# Side-chain preferences of a nanobody against a TusA family sulfurtransferase

The target is a TusA family sulfurtransferase from Gammaproteobacteria. The site is a largely helical surface where exposed hydrophobic side chains lie among charged and polar ones.

Target sequence: MNTRVSVVLFCNFKVENMYLDARGLRCPMPLLKLKQALHGLAVNDILTVSTTDAVSQRDFVAFLGQTKHQLLLSEQRGDEFYFEIKKGV

Starting nanobody (VHH): EVKLVESGGGLVQPGGSLRLSCAASGFTFSSYLMGWYRQTPGKQRDLVADILDEEYINYGDSVKGRFTISRDNTKNTVYLQMNSLKPEDTAVYYCAALSVGDDDDLYWGQGTQVTVSS

Co-folded model of the target and the binder:
């Protein structure tokens, strides 16, 4: 228990429910699932995403760069890829 | 102009069946993930099913085994066959089209009411 920061706890427990598990999916499905998840979020919500298809890193950057959503983190964790995205307008 | 037009909704008894259709125009139909969502008052729209092609079909947990999504790219139409309907399936059902490309295009129909009641 170390990073249940006050913003997460204050905003609500739903921030931790804003998770997309796209591991095992291949192009184009991780991007399609990302778009679907973002549609369901309110502005300023944080979405975390896990993928295993390396193409997702390029696809997410290309897509998000054309939007108002903000890619907060993109990192490789072994053979998985992890992203944090802030919902924009 | 993009248009999605749902049809096939109505009133049905529990255990009954309905077939929804969504006719699409104004975009390259085969380049879109097509789906059905439903919404009850006071709640967000829930994914019921979506389909890209025969290898990418997904269903919500509460409808698996009872509903079947399909698409006919020659008719630019997506279908939802709903069997073994329950009162909990009562909602407005929306057709949705999501681009597979880098753009953020998402289109919705106007919705069709499905009511499952004795």

All structures and outcomes here are predictions, with no measured affinities behind them. Numbering runs sequentially along each chain and follows no antibody scheme.

In the starting model, binder Leu33, Leu98 and Val100 gather around target Leu32. Binder Asp50 pairs with target Lys33, and the CDR3 backbone hydrogen-bonds to target Lys35. Each variant is built on the current lead, initially this design, and compared with it.

## 1. Tyr56Asn and Val100Ala

Together, Tyr56Asn in CDR2 and Val100Ala in CDR3 score above the start and give the new lead. Asn56 keeps the tyrosine's contact with target Met29, while Ala100 touches target Pro28 as well as Leu32. Binder Leu52 gains contacts with target Met29 and Leu32, and binder Asp104 adds a backbone hydrogen bond to target His39. Smaller side chains may let the loops settle closer, though neither mutation can be credited alone.

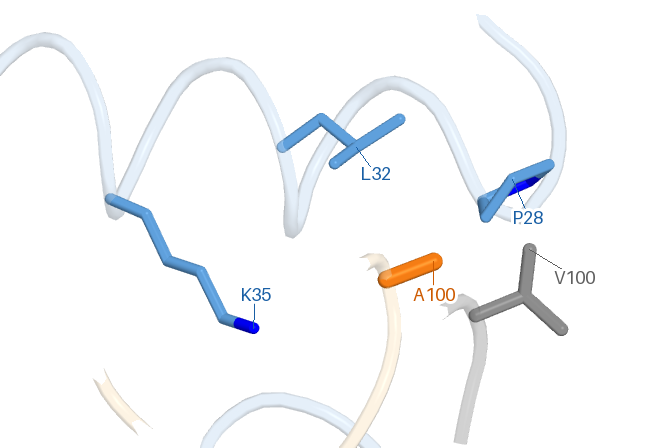
Val100Ala beside target Pro28, Leu32 and Lys35, with the old side chain gray, the new one orange and target residues blue. In every panel, a dashed line is a polar contact in that particular model; only those that persist from model to model count as bonds in the text.

## 2. Ser99Asp and Asp103Gln

The CDR3 pair Ser99Asp and Asp103Gln ranks about level with the current lead, which stays. Both positions keep their hydrogen bonds to target Lys35. These run through the binder's backbone, which probably explains why other polar side chains are tolerated.

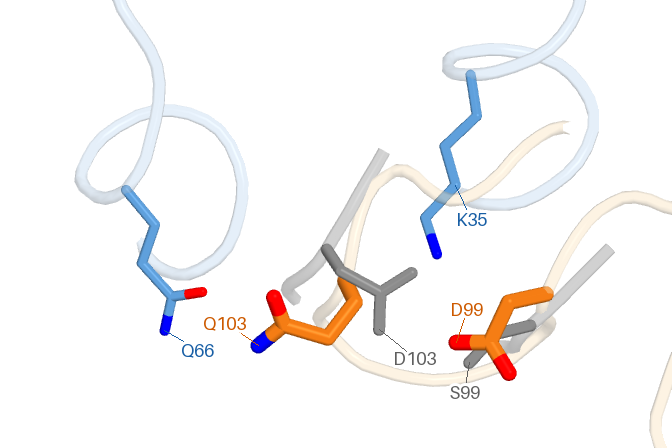
Ser99Asp and Asp103Gln with target Lys35 and Gln66.

## 3. Asn56Val

Asn56Val is disfavored by the calculation. Asparagine at this CDR2 position rests against target Met29, whereas the valine variant cannot be placed reliably. A hydrophobic neighbor for methionine seems reasonable on paper, and there are no dependable contacts to explain the loss.

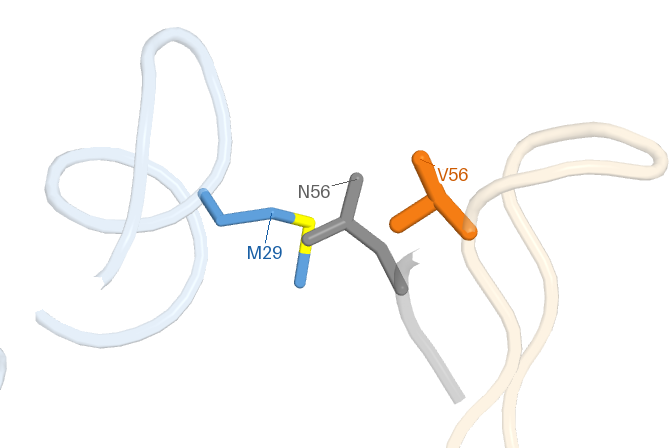
Asn56Val next to target Met29.

## 4. Leu33Met and Asn56Thr

Combining Leu33Met in CDR1 with Asn56Thr in CDR2 ranks worse. The new residues still meet target Leu32 and Met29, respectively, but binder Asp104 loses its backbone hydrogen bond to target His39. Threonine and valine both branch at the beta carbon, so position 56 may dislike that shape, although the methionine could equally be responsible.

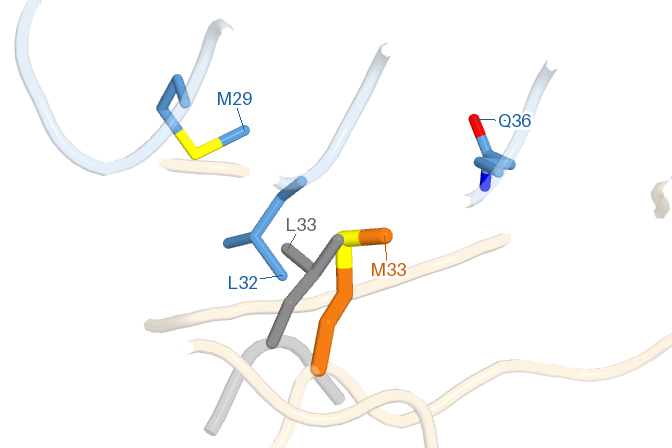
Leu33Met with target Met29, Leu32 and Gln36.

## 5. Asp104Gln

Asp104Gln leaves the ranking essentially unchanged and is not kept. This CDR3 residue retains its backbone hydrogen bond to target His39 and its contact with Phe63, trading a further hydrogen bond to His39 for contact with target Thr67. The negative charge appears dispensable.

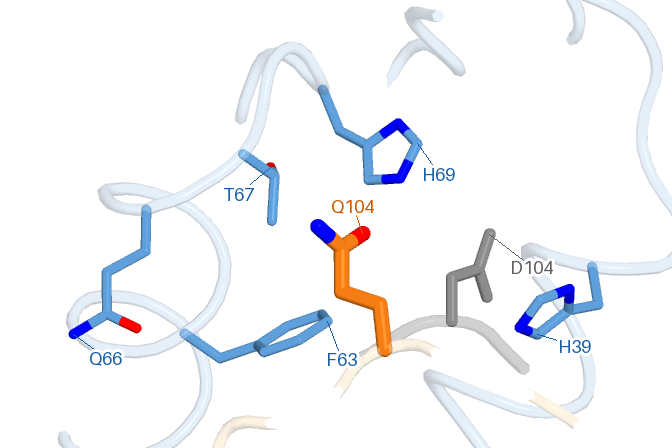
Asp104Gln among target His39, Phe63, Gln66, Thr67 and His69.

## 6. Leu33Val

Leu33Val scores far below the current lead. The CDR1 leucine lies against target Leu32, and with valine the model finds no convincing arrangement of the complex. Valine is also hydrophobic but is a carbon shorter, suggesting that reach and shape matter here.

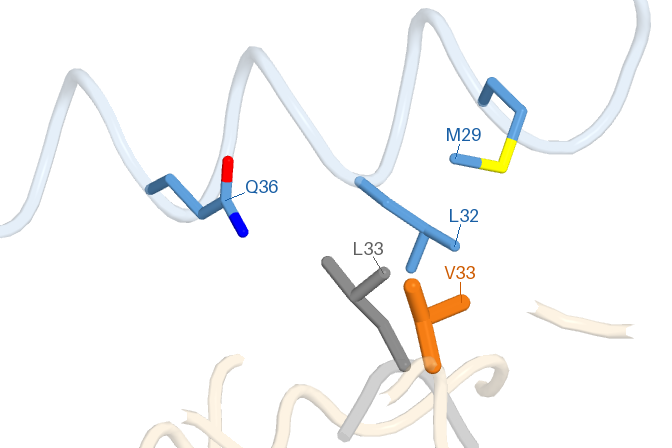
Leu33Val facing target Met29, Leu32 and Gln36.

## 7. Leu98Asp

The calculation disfavors Leu98Asp. Leucine at this CDR3 position spans target Leu32, Lys35 and Gln36, while the aspartate variant has no reliable placement. Despite the nearby lysine, stripping water from a carboxylate beside target Leu32 is probably costly.

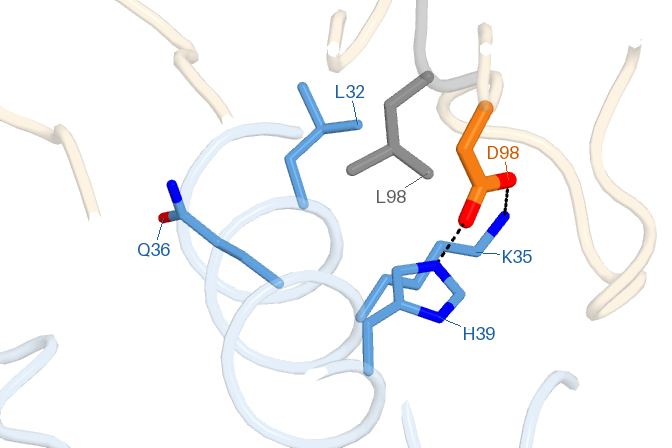
Leu98Asp with target Leu32, Lys35, Gln36 and His39.

## 8. Leu33Phe and Gly101Ala

With Leu33Phe in CDR1 and Gly101Ala in CDR3, the variant ranks far worse. In the current lead, these positions supply a contact with target Leu32 and a backbone hydrogen bond to target Lys35; the variant's docking is uncertain. The ring may crowd the interface, or alanine may restrict a loop conformation open to glycine, but the effects cannot be separated.

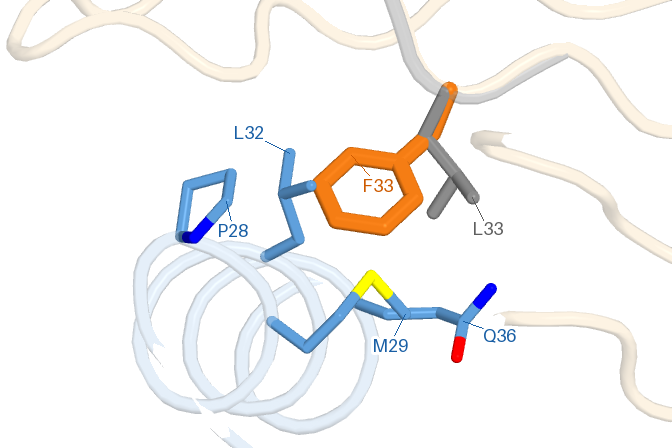
Leu33Phe, with the variant laid onto the earlier design's pose, near target Pro28, Met29, Leu32 and Gln36.

## 9. Asp50Glu

Asp50Glu is favored by the calculation and is carried forward. Either acid at this CDR2 position forms a salt bridge with target Lys33 and a hydrogen bond to target Gln36. Since the partners are the same, the extra methylene may simply let the carboxylate meet them with better geometry.

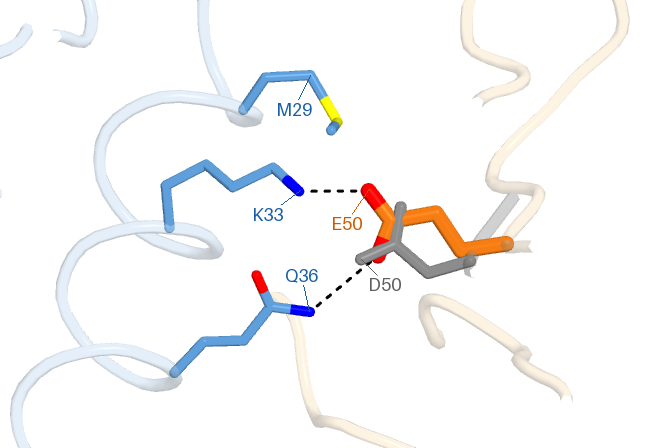
Asp50Glu with target Met29, Lys33 and Gln36.

## 10. Glu50Tyr

Glu50Tyr falls far below the current lead. Glutamate engages target Lys33 and Gln36, whereas tyrosine yields no trustworthy model of the complex. Its hydroxyl can hydrogen-bond, but a bulky neutral ring cannot replace the salt bridge, a likely reason for the drop.

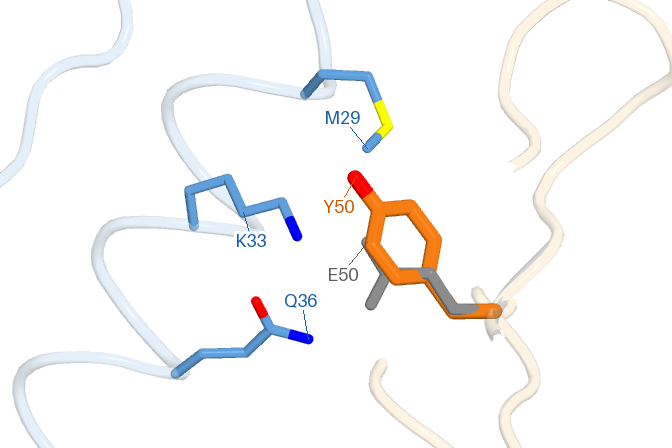
Glu50Tyr, with the variant overlaid on the earlier design's pose, beside target Met29, Lys33 and Gln36.

## 11. Glu50Ile

The calculation strongly disfavors Glu50Ile. The binder's placement is again uncertain, and isoleucine offers neither a charge for target Lys33 nor a hydrogen-bonding group for Gln36. Taken with the tyrosine result, this points to a need for an acid at position 50.

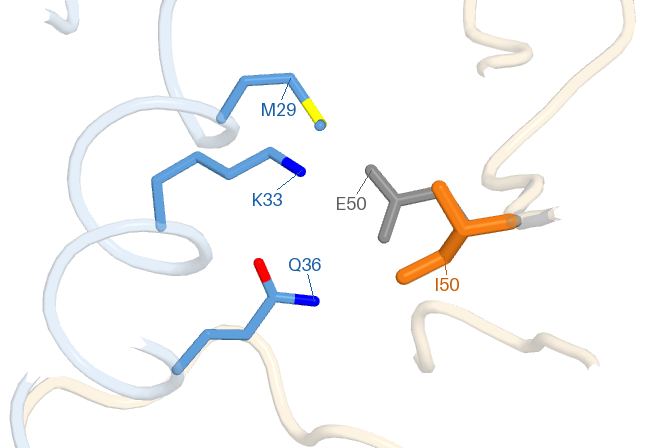
Glu50Ile, with the variant superimposed on the earlier design's pose, near target Met29, Lys33 and Gln36.

## 12. Leu98Glu

Leu98Glu ranks worse than the current lead. Glutamate still touches target Leu32 and now hydrogen-bonds to Gln36, but it gives up the leucine's contact with Lys35. Binder Leu52 also loses touch with target Leu32. Both acids have now lost to leucine, suggesting that nonpolar packing is worth more here than an added hydrogen bond.

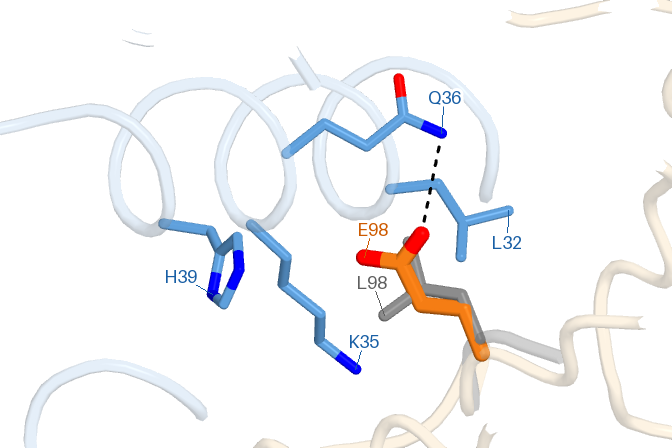
Leu98Glu among target Leu32, Lys35, Gln36 and His39.

## 13. Asp102Val

Asp102Val in CDR3 scores above the current lead and replaces it. Both side chains contact target Ala62, and the binder shifts on the target. Valine plausibly suits the alanine's methyl group better and removes a negative charge near target Asp59, though the shift makes a purely local explanation uncertain.

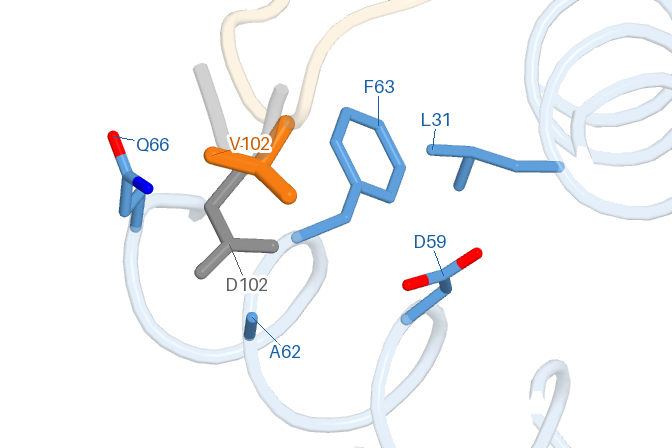
Asp102Val with target Leu31, Asp59, Ala62, Phe63 and Gln66.

## 14. Val102Trp

Val102Trp is disfavored. The indole extends beyond target Ala62 to Leu31, Asp59 and Phe63, and the binder moves again. Its Asp104 picks up a backbone hydrogen bond to target His39, while its Ala100 loses contact with target Pro28. Accommodating so large a ring may cost more elsewhere than the added surface returns.

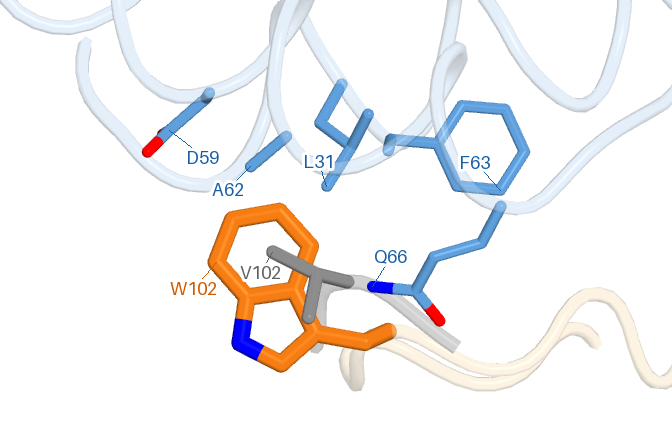
Val102Trp beside target Leu31, Asp59, Ala62, Phe63 and Gln66.

## 15. Ser99Leu

Ser99Leu ranks far worse. The backbone hydrogen bond from this CDR3 position to target Lys35 survives, so the contacts do not explain the drop. Given that aspartate is tolerated in variant 2, the loop may need a small polar residue here.

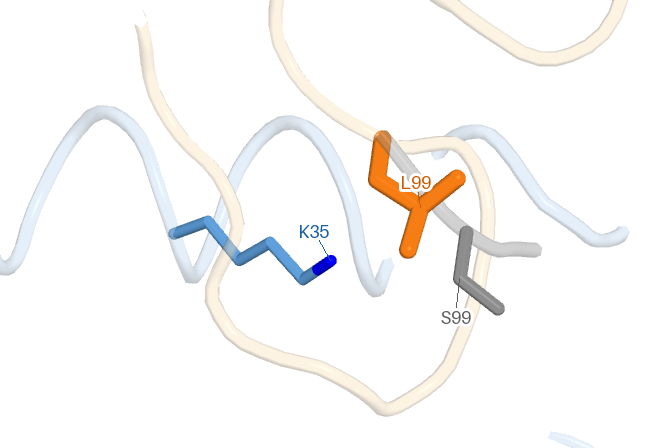
Ser99Leu next to target Lys35.

## 16. Ser31Asn and Val102Tyr

The calculation favors Ser31Asn with Val102Tyr, and both pass into the current lead. Position 31 in CDR1 makes no consistent target contact with either side chain. Where valine meets only target Ala62, Tyr102 also lies against Leu31, Asp59 and Phe63 and hydrogen-bonds to Arg58 and Asp59. Tryptophan covers the same residues without those bonds, making the hydroxyl an attractive explanation, but a contribution from Asn31 cannot be excluded.

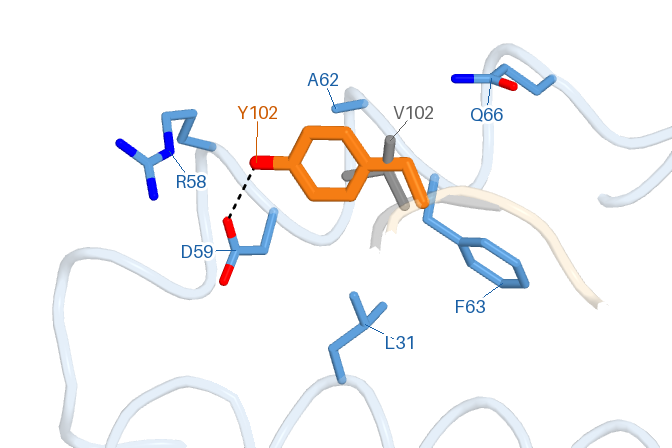
Val102Tyr with target Leu31, Arg58, Asp59, Ala62, Phe63 and Gln66.

## 17. Asn58Trp and Asp103Tyr

Asn58Trp in CDR2 and Asp103Tyr in CDR3 together score far below the current lead. Binder Asn58 only grazes target Met29 and Lys33, whereas tryptophan sits against both. Tyr103 keeps the backbone hydrogen bond to target Lys35 and adds contact with Gln66. The binder shifts, so the rings may push it out of a better fit, but neither mutation can be blamed alone.

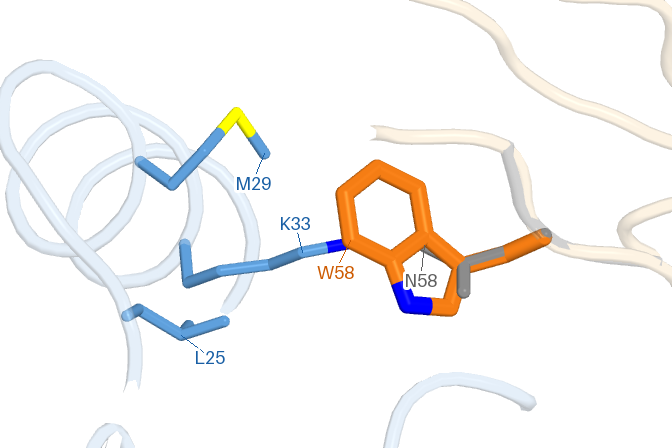
Asn58Trp, with the old binder laid onto the new pose, near target Leu25, Met29 and Lys33.

## 18. Tyr102Arg

Tyr102Arg ranks worse, and tyrosine stays. Arginine keeps the contact with target Ala62 and forms a salt bridge with Asp59, but brings its positive charge close to target Arg58. It also loses the ring's contacts with target Leu31 and Phe63. Repulsion and lost packing probably outweigh the new ion pair.

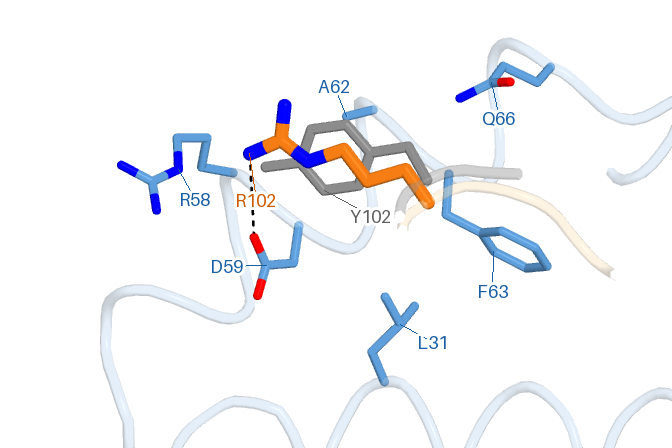
Tyr102Arg among target Leu31, Arg58, Asp59, Ala62, Phe63 and Gln66.

## What this target wants from a binder

The best design is variant 16, carrying Ser31Asn, Asp50Glu, Tyr56Asn, Val100Ala and Asp102Tyr relative to the start. It ranks far better than the starting nanobody, and its interface is predicted with confidence.

Final sequence: EVKLVESGGGLVQPGGSLRLSCAASGFTFSNYLMGWYRQTPGKQRDLVAEILDEENINYGDSVKGRFTISRDNTKNTVYLQMNSLKPEDTAVYYCAALSAGYDDDLYWGQGTQVTVSS

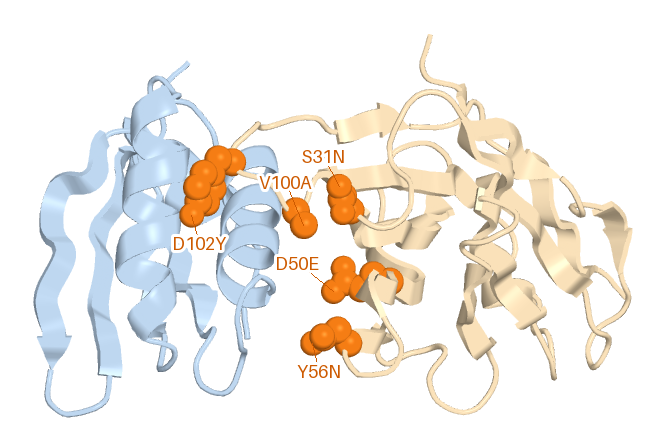
The whole final complex, with the target pale blue, the binder pale orange and side chains that differ from the start as orange spheres.

The predictions favor a closely fitted hydrophobic center around target Leu32, supplied by binder Leu33, Leu52, Leu98 and Ala100. Beside it, they favor an acid at binder position 50, preferably glutamate, for target Lys33 and Gln36, and asparagine over valine at position 56 against target Met29.

In CDR3, the backbone at positions 99, 101 and 103 holds target Lys35, with a small polar side chain apparently preferred at 99. Binder Asp104 and Leu106 meet target His39, and glutamine serves about as well at 104. At position 102, the favored design has a tyrosine, whose ring covers target Leu31, Ala62 and Phe63 while the residue hydrogen-bonds to Arg58 and Asp59.

The predictions argue against valine at binder position 33, acids at 98, tyrosine or isoleucine at 50, leucine at 99, tryptophan or arginine at 102, and large rings at 58 and 103 together. Added contact alone does not reliably improve the ranking, and the favored side chains appear to match both the space and the polarity of their part of the site.